Target, a bacterial ethanolamine utilization protein: MPDSPFQREDAVEERGSSGNFRGTLEYVPGKQVTLAHVIRNPRKSLCSSVGVDHPGALGLMTITPGEGSIIAADIASKSATVNIEFVDRFTGCLLFTGEVSAVETALRATVQSLKDILGFFPAPITHS

Starting binder, a nanobody: EVQLVESGGGLVQAGGSLRLSCVASGINVEDRILAWYRQPPGNERDWVATIIEDITIYADSVKGRFTVSRDNAKNTLYLQMNSLEPEDTATYYCWDMLAKIWGQGTLVTVSS

The site on the target spans a largely hydrophobic strand surface (including L35, H37, I39, L60, F86, C93 and L95), a helix (S45, L46, S49 and V50) and loops carrying R43 and T91. The binder's CDR1 lies against the helix, CDR2 runs from R43 to L35, and CDR3 covers F86, C93 and the helix around V50. All structures and outcomes here are predictions from a structural model, plausible but not verified by experiment.

Numbering is sequential along each chain and follows no antibody scheme. Every substitution is in the binder, and each mutant is built on and compared with the reference, the best design up to that point.

Changing I to L at position 57, in CDR2, is predicted to be advantageous. Both side chains rest against target L35 and H37, so the local contacts do not explain the gain. Elsewhere, binder Y37 gains a hydrogen bond to the backbone of target T91 and binder W47 reaches target T62, while binder D31 and T50 lose their contacts with target S45 and L35, respectively. Leucine branches further from the backbone, which may let the framework settle differently. This mutant becomes the reference.

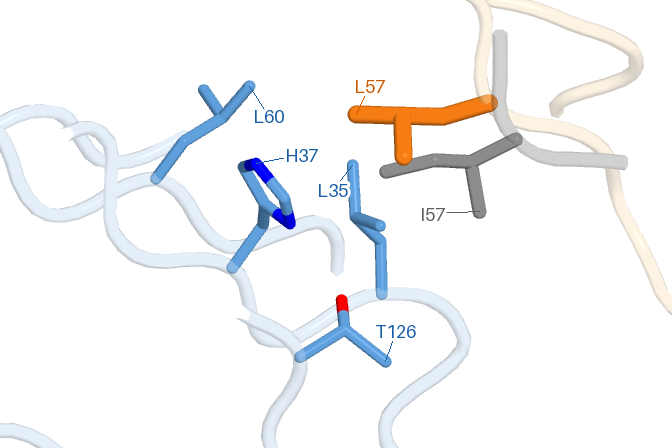
I to L at position 57 near target L35 and H37, with the old side chain in gray, the new one in orange and target residues in blue. Here and below, any dashes link polar atoms that lie close in one sampled model; a bond that most other predictions lack is treated as absent in the text.

A mutant combining D to S at position 31, T to I at 50, D to Y at 54 and L to R at 57 is predicted to be severely damaging. The model cannot place it reliably on the target. It gives up the salt bridge from binder D54 to target R43 and puts a charge where leucine covered target L35. Either could matter, but the substitutions cannot be separated.

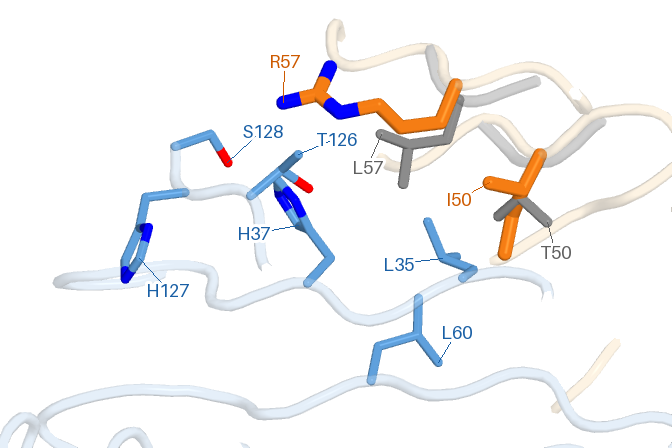
L to R at position 57 and T to I at 50, with target L35, H37 and L60.

Together, D to E at position 54, I to A at 55, L to F at 57 and A to N at 99 are predicted to be damaging. Binder E54 keeps the salt bridge to target R43, F57 still covers target L35 and H37, and position 99 stays out of steady contact. The clearest local loss is at 55, where isoleucine leaned on target S128 and alanine only grazes it. Binder W95 also loses target F86, although a few contacts appear elsewhere.

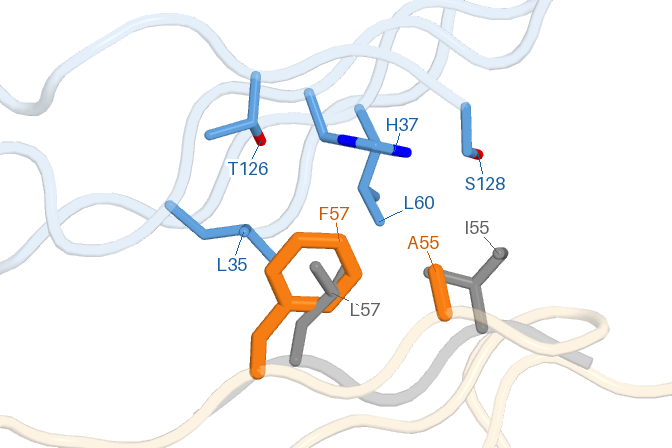
L to F at position 57 and I to A at 55, with target L35, H37 and S128.

Severe damage is predicted for I to L at position 52, D to P at 54, I to V at 55 and L to F at 98. No dependable binding mode emerges. Proline removes the charge facing target R43 and constrains the CDR2 backbone, while phenylalanine adds bulk where binder L98 met target S49 and V50. Both are possible causes.

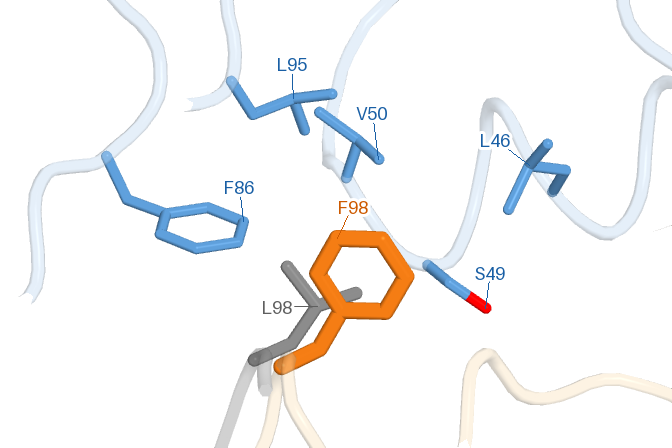
L to F at position 98, with target L46, S49 and V50.

Substituting I to A at position 52, D to G at 54, I to N at 55 and L to M at 57 is predicted to be highly damaging. The arrangement of the complex becomes uncertain. Alanine offers little to target I39 and L46, which binder I52 covered, and glycine cannot pair with target R43, so CDR2 may lose hydrophobic and ionic anchoring at once.

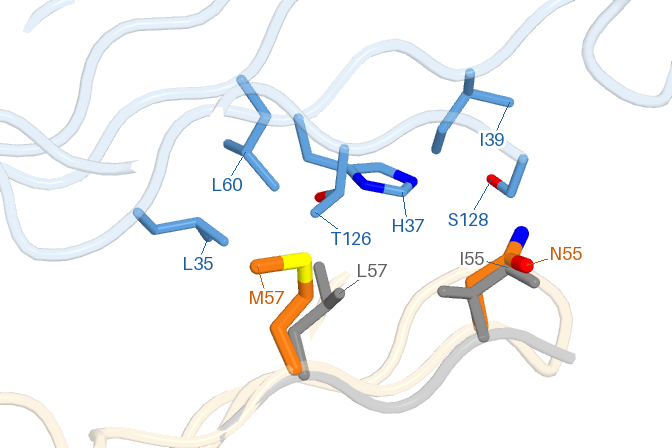
L to M at position 57 and I to N at 55, overlaid on the reference pose, with target L35, H37 and S128.

The pair R to S at position 32 and I to V at 52 is predicted to be strongly advantageous. Binder R32, in CDR1, had no steady partner, and serine just brushes target L46. Valine keeps isoleucine's contacts with target I39 and L46. The binder shifts, restoring the hydrogen bond from its D31 to target S45 and bringing its I33 against target L95. Smaller side chains may allow a closer fit at the helix, though neither substitution can be credited alone. Both are carried into the new reference.

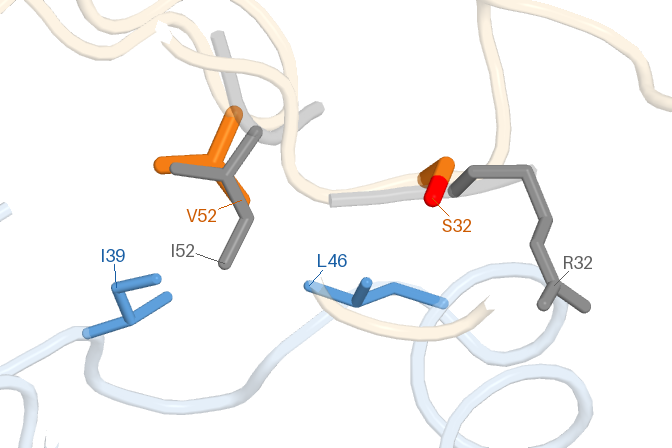
I to V at position 52 and R to S at 32, with target I39 and L46.

On its own, E to S at position 53 is predicted to be severely damaging. Glutamate lay along target R43 and L46 and hydrogen-bonded to the R43 backbone. Serine loses that bond and scarcely reaches either residue. The binder moves, its I55 meeting target I39 while its I33 leaves target L95. Position 53 appears to need a side chain long enough to combine packing with a polar contact.

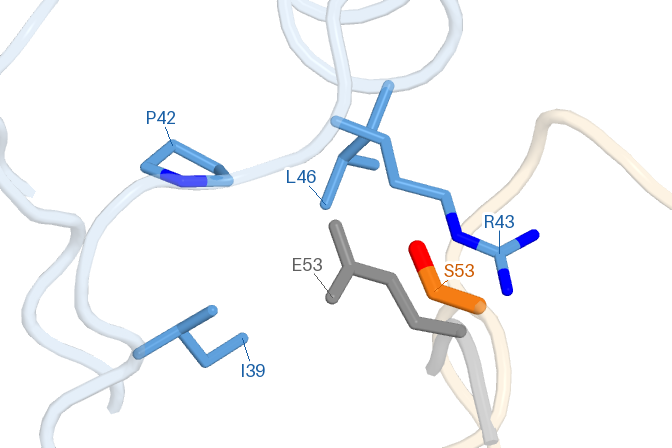
E to S at position 53, with target P42, R43 and L46.

Shortening L to V at position 98, in CDR3, is predicted to be damaging. Leucine touches both S49 and V50 on the target helix, whereas valine retains only S49, and the pose shifts. The lost hydrophobic contact with V50 is a likely reason.

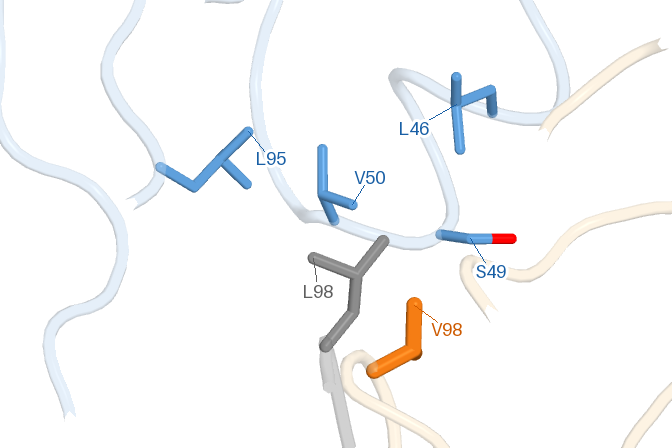
L to V at position 98, with target S49 and V50.

With D to E at position 54 and L to R at 57, the predicted effect is very damaging. Binder R57 stays against target L35 and hydrogen-bonds to the T34 backbone, but leaves H37. In the shifted pose, binder E54 has no steady partner and binder E30 pairs with target R43 instead. Binder I33 trades target L46 and L95 for L60, and D31 loses its backbone bond to target S49. The new contacts apparently do not make up for displacing CDR1 from the helix.

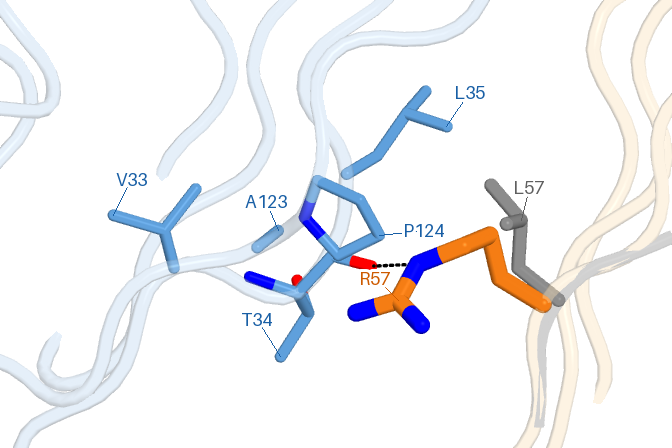
L to R at position 57, with the reference overlaid on the mutant pose, beside target T34 and L35.

The single substitution T to R at position 50 is predicted to be highly damaging. Threonine makes only marginal contact with target L60, yet with arginine the model finds no trustworthy pose. A long, charged side chain probably cannot be accommodated against this hydrophobic strand surface.

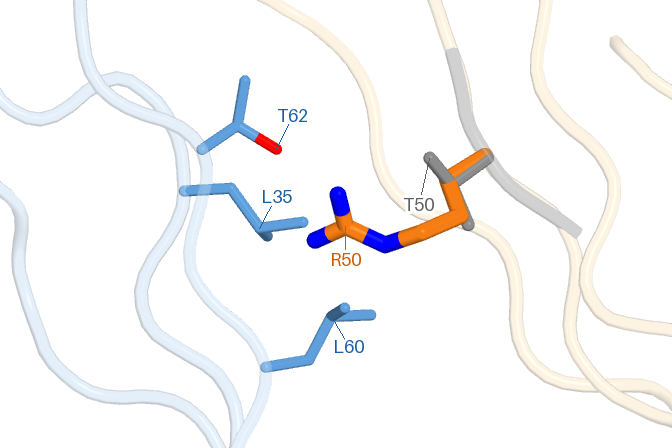
T to R at position 50, overlaid on the reference pose, with target L35, L60 and T62.

Combining D to L at position 31, E to Q at 53, L to V at 57 and K to R at 100 is predicted to be severely damaging. The binder's placement is unresolved. Leucine cannot reproduce the side-chain hydrogen bond from binder D31 to target S45, a plausible cost, but the residues facing target R43, L35 and F86 change at the same time.

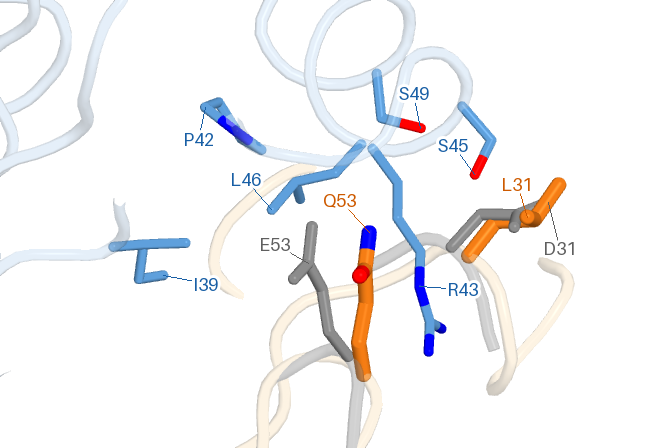
E to Q at position 53 and D to L at 31, overlaid on the reference pose, with target R43, S45 and S49.

Taken alone, L to F at position 57 is predicted to be tolerated, with essentially no change. The ring covers target L35 and H37 as leucine does, and added contacts from binder D31 and T50 to target S45 and L35 bring no net benefit. This patch evidently has room for an aromatic side chain, which suggests that F57 was not the main liability when it appeared alongside E54, A55 and N99. The reference keeps leucine.

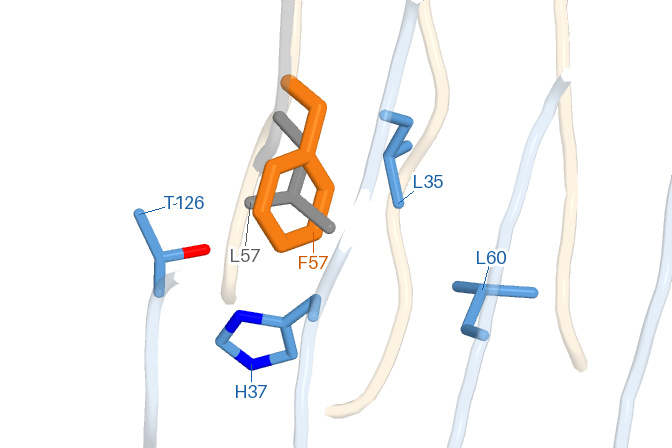
L to F at position 57, with target L35 and H37.

A mutant with V to I at position 52, I to V at 55, A to N at 99 and K to G at 100 is predicted to be damaging. Positions 52 and 55 keep their partners and 99 still has none, but glycine loses the contact that binder K100 made with target F86, and the pose shifts. That loss may contribute, as may the return to isoleucine at 52.

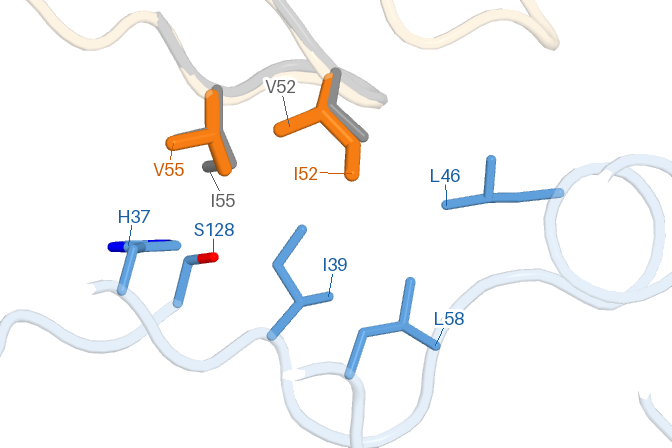
V to I at position 52 and I to V at 55, with target I39, L46 and S128.

Replacing W with L at position 95, in CDR3, is predicted to be severely damaging. Tryptophan spans target F86, T91 and C93, while leucine reaches only T91. As the binder shifts, its K100 meets target D88, but its M97 loses target L60 and F86 and its Y37 packs less well against T91. The broad indole ring seems both to cover this surface and to hold neighbouring side chains in place.

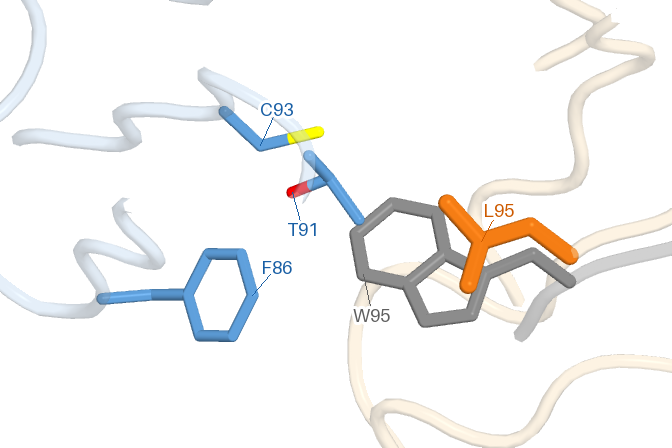
W to L at position 95, with target F86, T91 and C93.

For I to Y at position 33 with D to Q at 54, the prediction is severe damage. No well-defined complex results. Tyrosine may be too large for the space binder I33 fills between target L46 and L95, and neutral glutamine cannot form a salt bridge with target R43. Their shares of the loss are unknown.

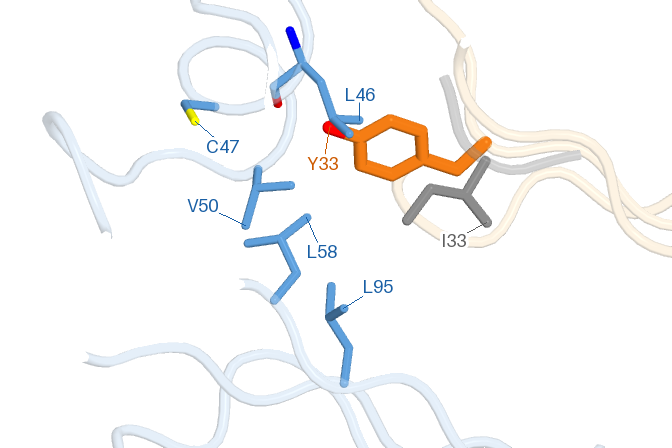
I to Y at position 33, overlaid on the reference pose, with target L46, V50 and L95.

The set S to R at position 32, V to L at 52, D to E at 54 and L to A at 57 is predicted to be highly damaging. The model again fails to settle on a pose. The mutant restores bulk at 32 and 52, near target L46, and removes most of the side chain covering target L35 and H37. Crowding in one place and a gap in the other could both contribute.

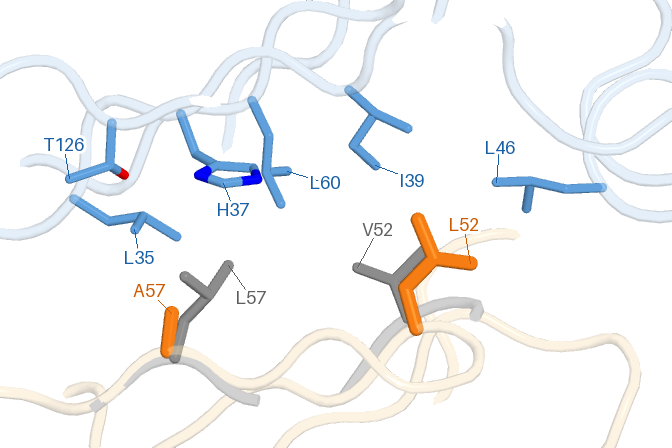
V to L at position 52 and L to A at 57, overlaid on the reference pose, with target L35, H37, I39 and L46.

Introducing E to Q at position 53, I to D at 55, L to I at 98 and A to T at 99 is predicted to be advantageous. Binder Q53 keeps glutamate's packing and backbone hydrogen bond at target R43 and adds contact with P42, so a charge seems unnecessary here. Binder D55 replaces simple packing against target S128 with hydrogen bonds to H37 and S128, a good chemical match for these polar residues. Binder I98 retains target S49 and V50, and T99 has no steady partner. The new CDR2 contacts may explain the gain, though no substitution is isolated. All are carried forward.

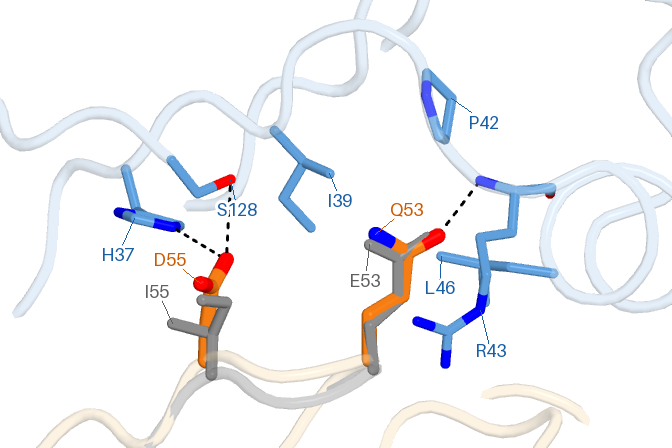
E to Q at position 53 and I to D at 55, with target H37, P42, R43 and S128.

This mutant is the best design overall, predicted to be much better than the start and to have a confidently modelled interface. It differs from the start in carrying S32, V52, Q53, D55, L57, I98 and T99.

Final binder: EVQLVESGGGLVQAGGSLRLSCVASGINVEDSILAWYRQPPGNERDWVATIVQDDTLYADSVKGRFTVSRDNAKNTLYLQMNSLEPEDTATYYCWDMITKIWGQGTLVTVSS

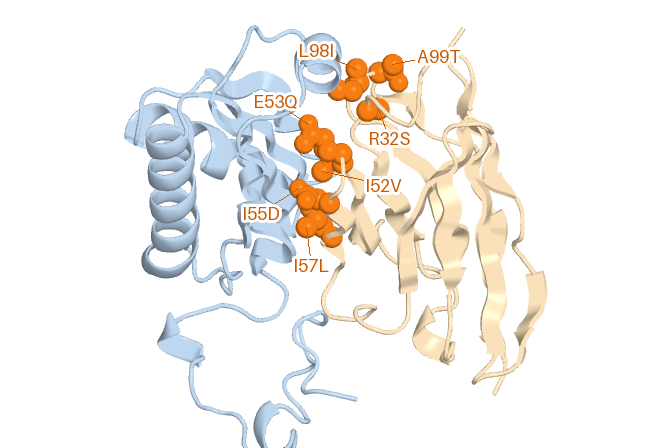
The final complex, with the target in pale blue, the binder in pale orange and side chains that differ from the start as orange spheres.

Against this target, the predictions favor a well-fitted hydrophobic core with polar contacts at its edge. In the binder's CDR3, that means tryptophan at 95 over target F86, T91 and C93, with M97 beside it and leucine or isoleucine at 98 to reach target V50. Binder I33 and V52 flank target L46, and leucine or phenylalanine at 57 covers target L35 and H37, while framework Y37, W47 and W102 extend the contact surface.

At the edge, the favored binder has a long polar side chain at 53 for the backbone of target R43, aspartate at 54 for its charge, and aspartates at 31 and 55 to hydrogen-bond to target S45 and to H37 and S128, respectively. The evidence for these aspartates comes only from combined substitutions, although every mutant that replaces D54 fares worse. The clearest changes to avoid are arginine at 50 and shortened side chains at 53, 95 or 98. Arginine at 57 and added bulk at 32, 33 or 52 also look unfavorable, with less certainty.